Biochemist: The target is the sporulation and cell division protein SsgA from Nocardioidaceae: MRATCEGEEVTPTRFDFAFTRPYRLVALPLGITPRTTSVRLVDERLEVRFGPWSLRTPLANVTGWEETGDFAFLKTVGPPHLSFSDRGITFATNGDRALCLQLATPVPGIEPTGRLRHPGVTLTVADPTALAAALAAARAG

The starting antibody Fv is: VH: EVQLVESGGGLVQPGGSLRLSCAASGFTINIYIIHWVRQAPGKGLEWVARIYFAGNIKRYADSVKGRFTISADTSKNTAYLQMNSLRAEDTAVYYCSRDPEGRFFDLHVWGQGTLVTVSS VL: DIQMTQSPSSLSASVGDRVTITCRASQDILSLLAWYQQKPGKAPKLLIYSASNLQSGVPSRFSGSRSGTDFTLTISSLQPEDFATYYCQQQYGKVLTFGQGTKVEIK

Predicted structure:
């Protein structure tokens, strides 16, 4: 049985970002810290917090996933980064491992008016395999 | 090569029971969602149940809830549908099917089907 | 449950014709709709997932599109092997539901 935090009666899954030292140092002034970042599966929704940025979508909108990694530091460090090739958004706290999610309908995530929408989301969570397993369980249940 | 093979269909009287098997090869059922979908003669498709063994999740259509039980034996790489209290409206070809890797509810792999006839 | 209204229930067409089949969902399902082809005595075969993505191994003459809650399967140039029954299926809800089917027959 997994322990729950105060204010969460049953949290089906919460996934923390893994920070490497170089990413952490650049992220700190932007308000991007382990306490201000998370990936949560709540009420049939995927919710990403990344400092002052957020992305929320129904779990049904997550149509696929792929583990990925080996990111260039300068292309991914700090605030969320837009991929030029597919307009995907990357929330990176390390350059090593991530889970890339495909979305059926693009969602807002980087700019505050909601006009820029992303068909894919990449998340440098500590355990991408566990996040993938949790997505499958939440969708099947 | 990825395959699903159904077996266990047959003729049964109303109120009777049958157990269908869905034998998988070319992949391990543990981490995939396995569905049962049925098709009454000359009719469309109706989803019946699914199992996600790794997540300990089973889900049923309302029409079969309480009468059908889905299960899996990972040592035999086989899913089962135990059908109890059968009714005439349960007469159908029963297919098992699997979601694709990393996607949900687009039924990619299908077995050949097994016919269940409920008739007195 | 999410109801899928598929039309037409049947159609007749000649080889080379453009064929269009539609499904309407009873609520918003995002782009979460699959299309299947089924021939007599066979299991359904997945053609399109997530409204517009072509399944591997499916000919490029098949395409899918979405406008709100209306979804369309198009066969750009009908071939002899395309005479079959087609079903849509919503991928959004926990209870999977199918359209009633569209039988495509040779004229």
């Amino acid at each position: 049985m997994r322990a729950t935090c105060e204010g969460e009666e049953v949290t089906p899954t919460r996934f923390d970002f893994a920070f490497t030292r170089p990413y952490r140092l650049v992220a700190l002034p932007l308000g991007i810290t382990p306490r201000t970042t998370s990936v949560r599966l709540v009420d049939e929704r995927l919710e990403v917090r990344f400092g002052p940025w957020s992305l929320r979508t129904p779990l049904a909108n997550v149509t696929g996933w792929e583990e990925t990694g080996d990111f260039a530091f300068l292309k991914t460090v700090g605030p969320p980064h837009l991929s030029f090739s597919d307009r995907g958004i990357t929330f990176a706290t390390n350059g090593d491992r991530a889970l890339c999610l495909q979305l059926a309908t693009p969602v807002p995530g980087i700019e505050p008016t909601g006009r820029l929408r992303h068909p894919g989301v990449t998340l440098t969570v500590a355990d991408p395999t566990a996040l993938a397993a949790a997505l499958a369980a939440a969708r099947a249940g | 090569e990825v395959q699903l093979v159904e077996s266990g269909g047959g003729l049964v009287q109303p109120g009777g029971s049958l157990r269908l098997s869905c034998a998988a090869s070319g992949f391990t059922i543990n981490i995939y969602i396995i569905h049962w979908v049925r098709q009454a003669p000359g009719k469309g498709l109706e989803w019946v149940a699914r199992i996600y063994f790794a997540g300990n999740i089973k889900r049923y259509a309302d029409s079969v809830k309480g009468r059908f039980t889905i299960s899996a034996d990972t040592s035999k790489n086989t899913a089962y549908l135990q059908m109890n209290s059968l009714r005439a409206e349960d007469t159908a070809v029963y297919y098992c099917s699997r979601d694709p890797e990393g996607r949900f509810f687009d039924l990619h792999v299908w077995g050949q089907g097994t016919l269940v006839t409920v008739s007195s | 449950d999410i109801q899928m209204t598929q039309s037409p229930s049947s159609l007749s067409a000649s080889v080379g014709d453009r064929v269009t089949i539609t499904c309407r969902a009873s609520q918003d399902i995002l782009s979460l709709l699959a299309w299947y082809q089924q021939k007599p005595g066979k299991a359904p075969k997945l053609l399109i997932y997530s409204a517009s993505n072509l399944q591997s191994g499916v000919p490029s003459r098949f395409s899918g599109s979405r406008s709100g809650t209306d979804f369309t399967l198009t066969i750009s140039s009908l071939q002899p092997e395309d005479f079959a029954t087609y079903y849509c299926q919503q991928q959004y809800g926990k209870v999977l539901t199918f359209g009633q089917g569209t039988k495509v027959e040779i004229k």

Where does it sit?

Structural biologist: Mainly on the target's C-terminal helix, around Ala136 to Ala140, and the terminal Gly141. H:Tyr52 and H:Ile57 cover helix alanines, H:Arg50, H:Arg59 and L:Lys94 hydrogen-bond to the backbone, and CDR-L1 reaches Ala60, Asn61 and Ala104. H: and L: mark the antibody's heavy and light chains, each numbered sequentially; unprefixed residues are the target's. Every structure and outcome here is a computed prediction, not a laboratory measurement.

Biochemist: What happens with H:Gly55 to Asp, H:Glu101 to Trp and L:Tyr92 to Leu together?

Structural biologist: The variant ranks worse. H:Asp55 newly touches Ala137, H:Trp101 reaches Trp65 and Ala132, and L:Leu92 keeps the tyrosine's contacts with Ala60 and Arg139. However, L:Lys94 loses its hydrogen bond to the Arg139 backbone. A carboxylate against an alanine could be costly, though no substitution is isolated here.

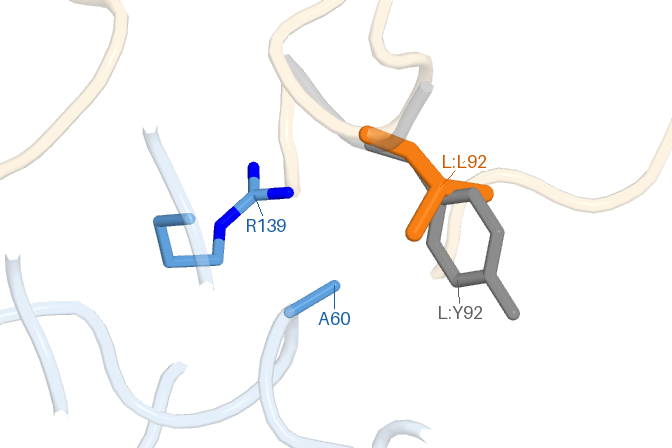
L:Tyr92 to Leu beside Ala60 and Arg139, with the old side chain gray, the new one orange and target residues blue. Throughout, dashed lines are the polar contacts of just the one model drawn; only those that persist from model to model count as bonds in the text.

Biochemist: And H:Lys58 to Thr?

Structural biologist: It ranks about level with the parent, the best design so far, which stays. Neither side chain makes steady contact with the target.

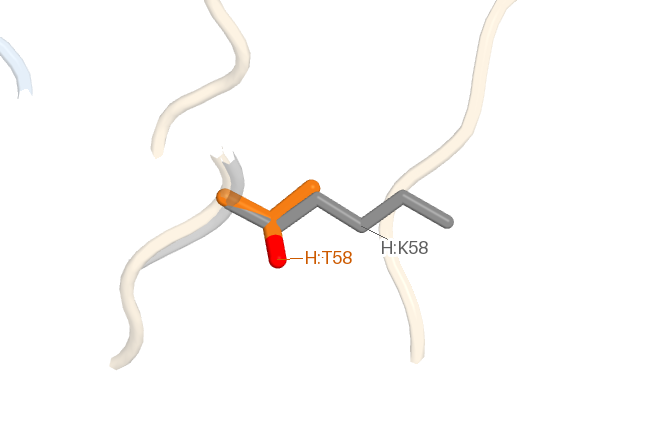
H:Lys58 to Thr, with no target residue close enough to draw.

Biochemist: What about H:Phe53 to Pro?

Structural biologist: That ranks better and becomes the parent. Neither residue holds steady contact, but H:Arg50 now packs against Ala140 and H:Phe104 gains a backbone hydrogen bond with Thr63, while H:Ile57 leaves Gly141. Proline restricts the backbone, so it may help indirectly by shaping CDR-H2.

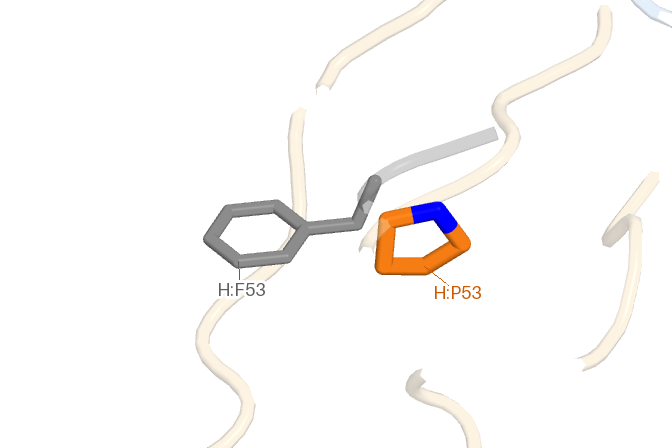
H:Phe53 to Pro, with no target residue within drawing range.

Biochemist: How does L:Leu30 to Tyr fare?

Structural biologist: It ranks worse. Leucine rests on Asn61, whereas tyrosine reaches Pro58 and Thr105, and the bond between H:Phe104 and Thr63 disappears. In this parent, the larger ring may shift how the antibody sits.

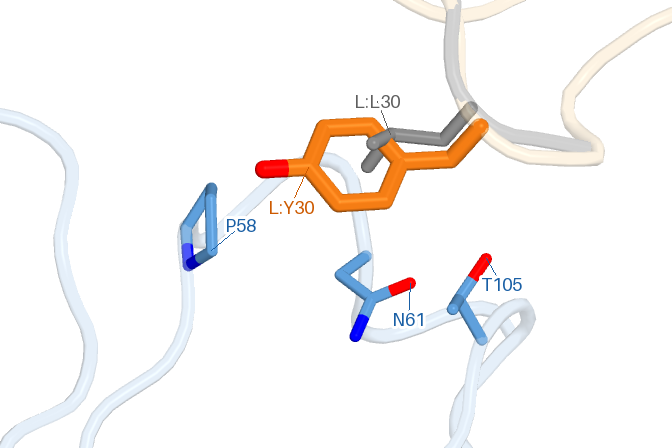
L:Leu30 to Tyr with Pro58, Asn61 and Thr105.

Biochemist: Suppose we combine H:Arg50 to Phe with L:Lys94 to Asp?

Structural biologist: The pair ranks far worse, and the model cannot place the antibody reliably. In the parent, H:Arg50 hydrogen-bonds to the Ala140 backbone, while L:Lys94 bonds to the backbone of Ala138 and Gly141 and forms a salt bridge with Glu44. Positive charges suit the exposed carbonyls at a helix's C-terminal end. Phenylalanine cannot replace that bonding and aspartate could repel Glu44, so either may contribute.

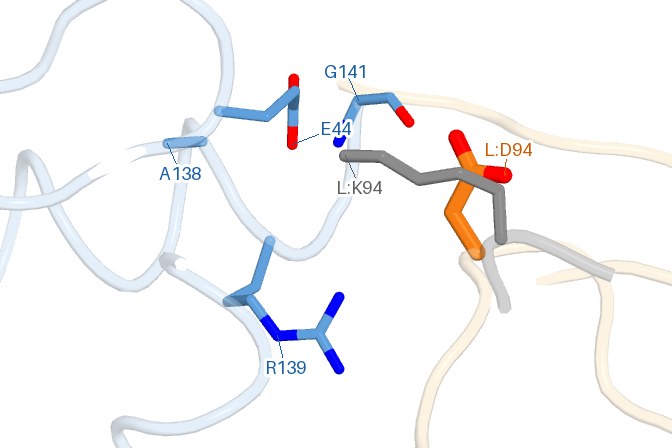
L:Lys94 to Asp, overlaid on the parent's pose, with Glu44, Ala138, Arg139 and Gly141.

Biochemist: And H:Arg50 to Ser with H:Ile57 to Val?

Structural biologist: This also ranks worse. Serine gives up the arginine's hydrogen bond and packing at Ala140, presumably being too short. Valine keeps Ala137 and Ala140 and adds Gly141. The lost arginine contacts look like the likelier cost.

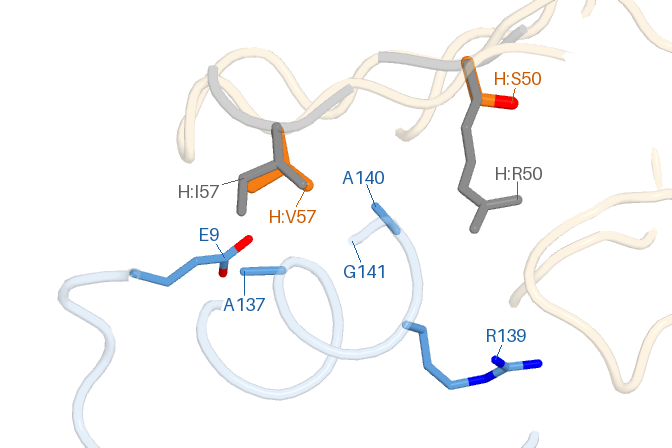
H:Ile57 to Val and H:Arg50 to Ser with Glu9, Ala137, Arg139, Ala140 and Gly141.

Biochemist: What about H:Ile57 to Val with L:Gly93 to Ser?

Structural biologist: The combination ranks better, and both substitutions carry forward. Valine again adds Gly141, while H:Tyr52 comes off Ala140 and L:Lys94 no longer sits close to the like charge of Arg139. L:Ser93, like the glycine, makes no steady contact. This comparison alone cannot divide the credit.

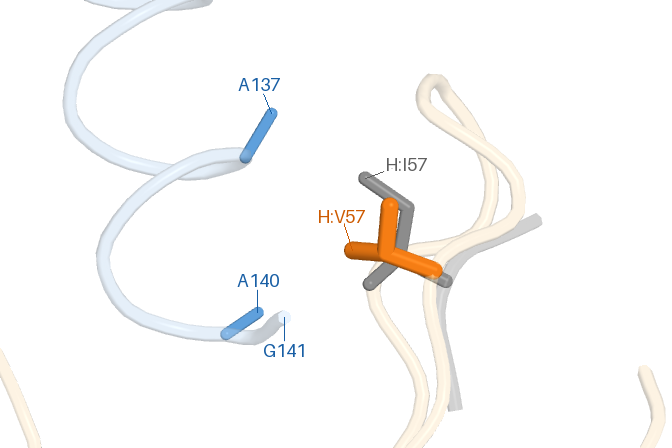
H:Ile57 to Val against Ala137, Ala140 and Gly141.

Biochemist: What if we revert H:Val57 to Ile, keeping that serine?

Structural biologist: The reversion ranks worse, so valine itself matters. Isoleucine loses Gly141, although H:Tyr52 regains Ala140. The shorter branched side chain probably fits this surface of alanines and glycine more closely.

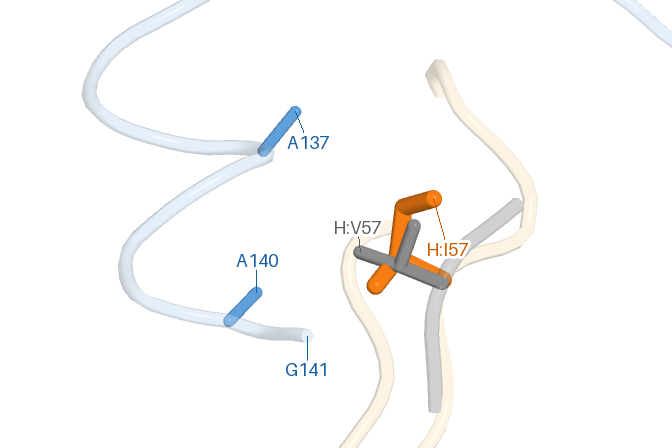
H:Val57 to Ile against Ala137, Ala140 and Gly141.

Biochemist: How about H:Lys58 to Thr with L:Tyr92 to Leu?

Structural biologist: The ranking is essentially unchanged, so the parent stays. Threonine gives up only a glancing contact with Ala140. Leucine loses the packing on Ala60 but keeps the hydrogen bond to Arg139, which uses the antibody's backbone and evidently needs no aromatic ring.

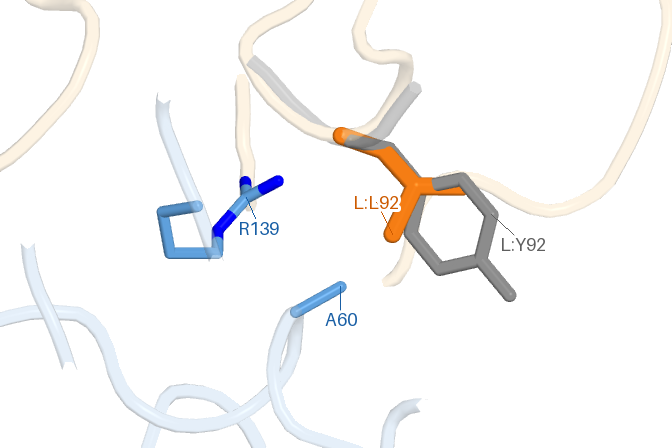
L:Tyr92 to Leu with Ala60 and Arg139.

Biochemist: And H:Glu101 to Trp alone?

Structural biologist: It ranks about the same and is not kept. Glutamate has no steady partner, whereas tryptophan lies against Trp65, and H:Tyr52 picks up Ala133. The added contacts bring no clear gain by themselves.

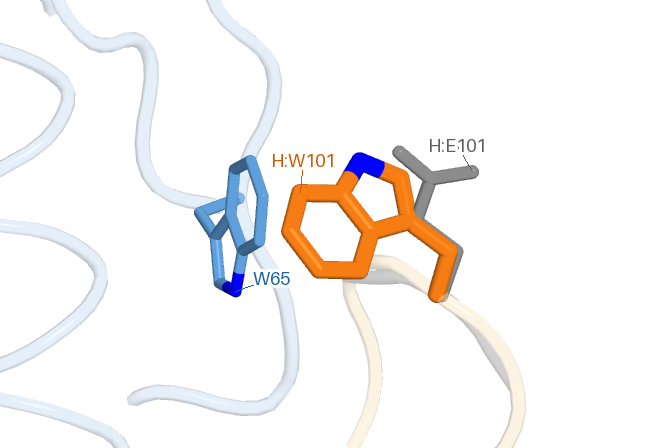
H:Glu101 to Trp beside Trp65.

Biochemist: What about H:Glu101 to Trp, L:Leu30 to Tyr and L:Leu32 to Ser together?

Structural biologist: Together they rank better and form the new parent. H:Trp101 meets Trp65, and L:Tyr30 trades Asn61 for Ala104 and Thr105. L:Leu32 packs against Ala60, Thr63 and Ala104, while serine only grazes Thr63 and Ala104. Meanwhile, H:Phe104 gains packing along Val62, Thr63 and Gly64.

Biochemist: Why would that work, given the separate results for tryptophan and tyrosine?

Structural biologist: Perhaps the small serine makes room for the tyrosine and lets CDR-H3 settle against the strand. It never appears alone, so the credit belongs to the combination.

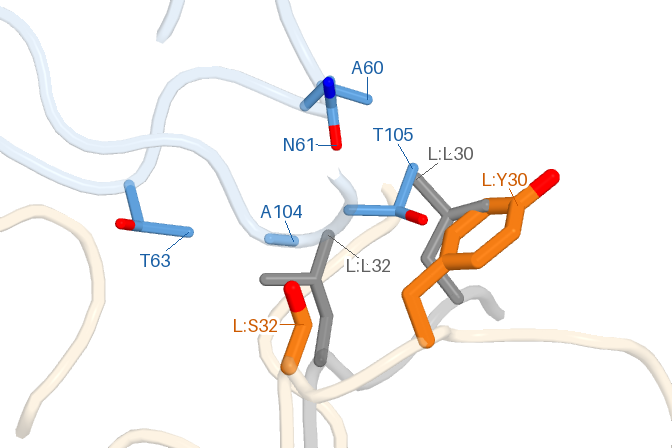
L:Leu30 to Tyr and L:Leu32 to Ser with Ala60, Asn61, Thr63, Ala104 and Thr105.

Biochemist: What does H:Ala54 to Thr do?

Structural biologist: Its rank hardly moves, and alanine stays. Neither residue steadily touches the target. H:Val57 slips off Gly141 without evident cost, so that contact may not fully explain valine's advantage.

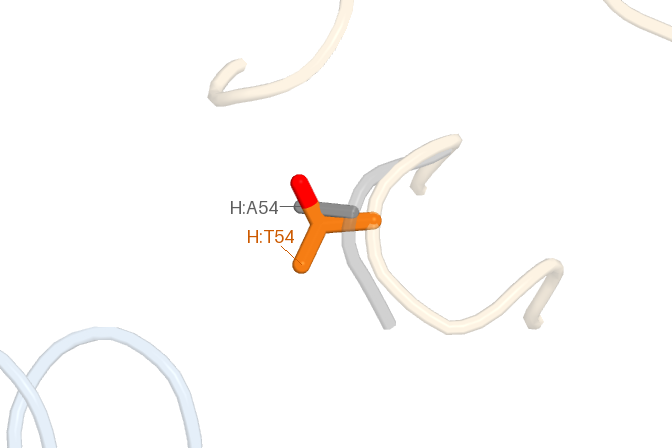
H:Ala54 to Thr, with no target residue near enough to show.

Biochemist: And H:Tyr52 to Ala, H:Gly102 to Leu and H:Phe104 to Met?

Structural biologist: That variant ranks far worse, with no dependable predicted pose. In the parent, H:Tyr52 covers Ala136 and Ala137, H:Gly102 makes a backbone hydrogen bond with Trp65, and H:Phe104 lies between the strand at Thr63 to Trp65 and the helix at Leu135, Ala136 and Arg139. Removing the rings may leave gaps, and leucine may crowd the strand, but their effects cannot be separated.

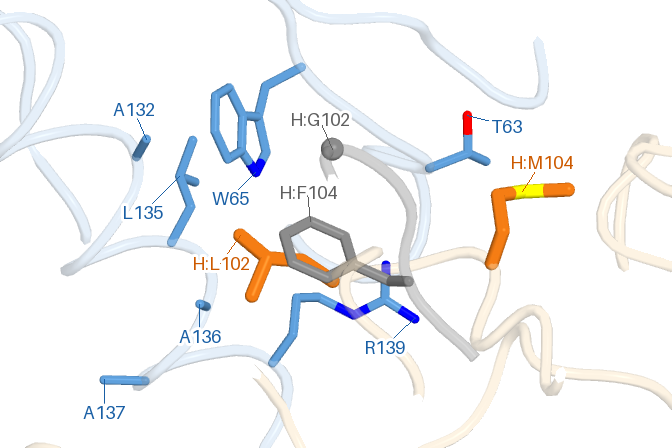
H:Phe104 to Met and H:Gly102 to Leu, overlaid on the parent's pose, with Thr63, Trp65, Ala132, Leu135, Ala136, Ala137 and Arg139.

Biochemist: How does H:Arg103 to Trp with L:Ser32 to Asp compare?

Structural biologist: It ranks far worse, again without a trustworthy placement. The arginine only brushes Thr63 and Gly64, and the serine Thr63 and Ala104, so lost contacts explain little. Added bulk or a partly buried negative charge beside the strand might be responsible.

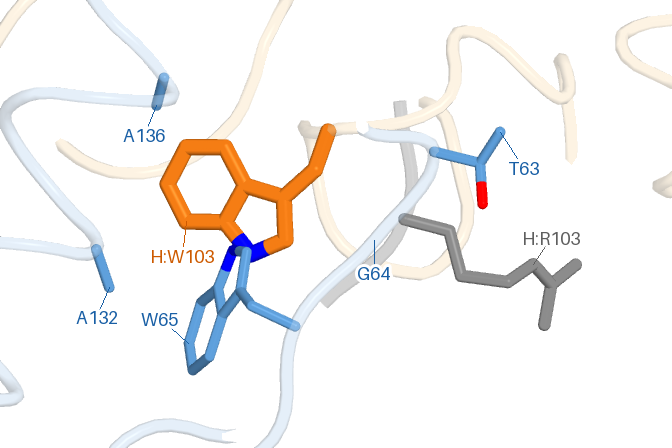
H:Arg103 to Trp, overlaid on the parent's pose, with Thr63, Gly64, Trp65, Ala132 and Ala136.

Biochemist: What about H:Arg59 to Gln, H:Phe104 to Tyr and L:Ser31 to Met?

Structural biologist: These rank far worse too. Glutamine keeps the hydrogen bond to Gly141 but drops the charge. Tyrosine loses Val62 and adds hydrogen bonds to Trp65 and the Ala136 backbone. Methionine replaces serine's bond to the Ala104 backbone with packing. Burying a hydroxyl may cost more than its bonds repay, though any of these changes could be at fault.

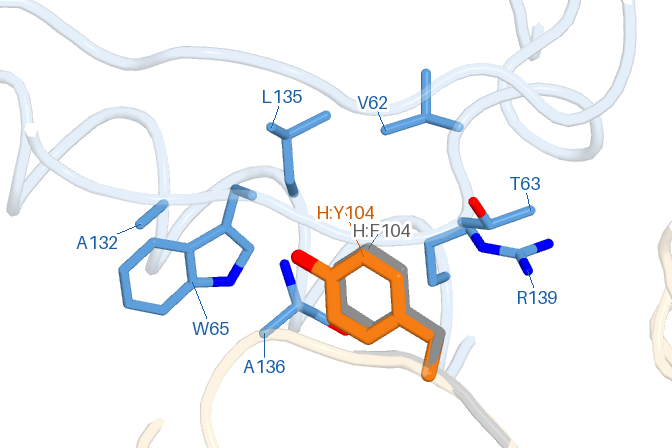
H:Phe104 to Tyr with Val62, Thr63, Trp65, Ala132, Leu135, Ala136 and Arg139.

Biochemist: And H:Tyr52 to Asp?

Structural biologist: On its own, it ranks far worse. Tyrosine's packing on Ala136 and Ala137 gives way to faint contacts along the helix, and H:Val57 loses Ala137 and Gly141. A short, charged side chain seems a poor cover for this nonpolar face.

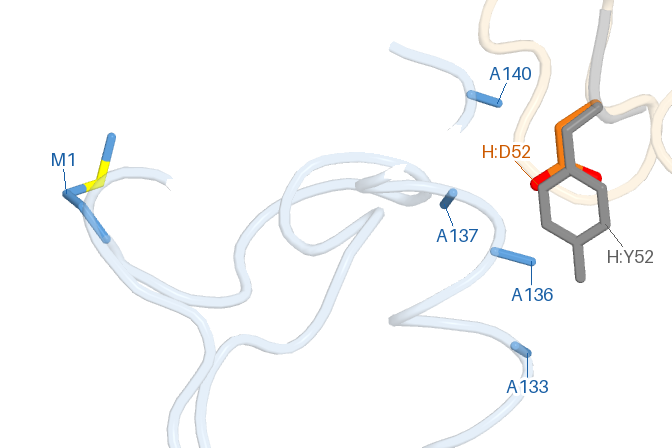
H:Tyr52 to Asp with Met1, Ala133, Ala136, Ala137 and Ala140.

Biochemist: Which design is best overall?

Structural biologist: The one carrying H:Pro53, H:Val57, H:Trp101, L:Tyr30, L:Ser32 and L:Ser93. It ranks far better than the start, with a confidently predicted interface: VH: EVQLVESGGGLVQPGGSLRLSCAASGFTINIYIIHWVRQAPGKGLEWVARIYPAGNVKRYADSVKGRFTISADTSKNTAYLQMNSLRAEDTAVYYCSRDPWGRFFDLHVWGQGTLVTVSS VL: DIQMTQSPSSLSASVGDRVTITCRASQDIYSSLAWYQQKPGKAPKLLIYSASNLQSGVPSRFSGSRSGTDFTLTISSLQPEDFATYYCQQQYSKVLTFGQGTKVEIK

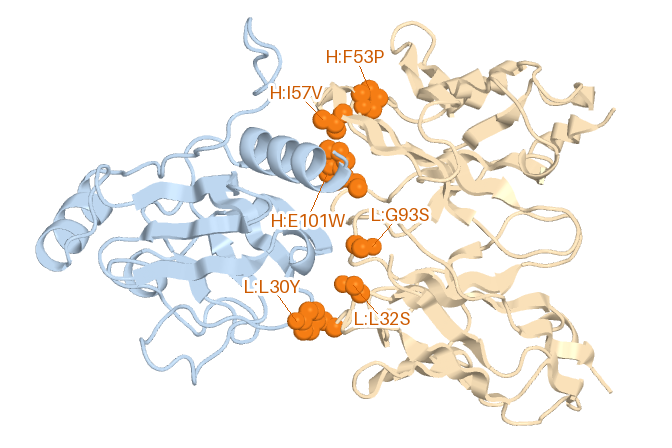
The whole final complex, with the target pale blue, the binder pale orange and side chains that differ from the start as orange spheres.

Biochemist: So what does this target want from a binder?

Structural biologist: The predictions favor nonpolar cover for the helix alanines, from the ring of H:Tyr52 and the compact H:Val57, with H:Pro53 apparently shaping their loop. At the helix end, they favor keeping the positively charged hydrogen-bond donors H:Arg50, H:Arg59 and L:Lys94, which also pairs with Glu44. Along Thr63 to Trp65, the favored design uses backbone bonds from H:Gly102 and H:Phe104, whose ring bridges strand and helix. H:Trp101 and L:Tyr30 bring a gain only in combination with the small L:Ser32.

The clearest things to avoid are aspartate at H:52 and isoleucine at H:57. Combinations that remove the positive charges, replace H:Phe104 or add bulk or charge beside the strand also rank worse, though individual blame is uncertain. Extra contacts alone do not ensure better predicted binding.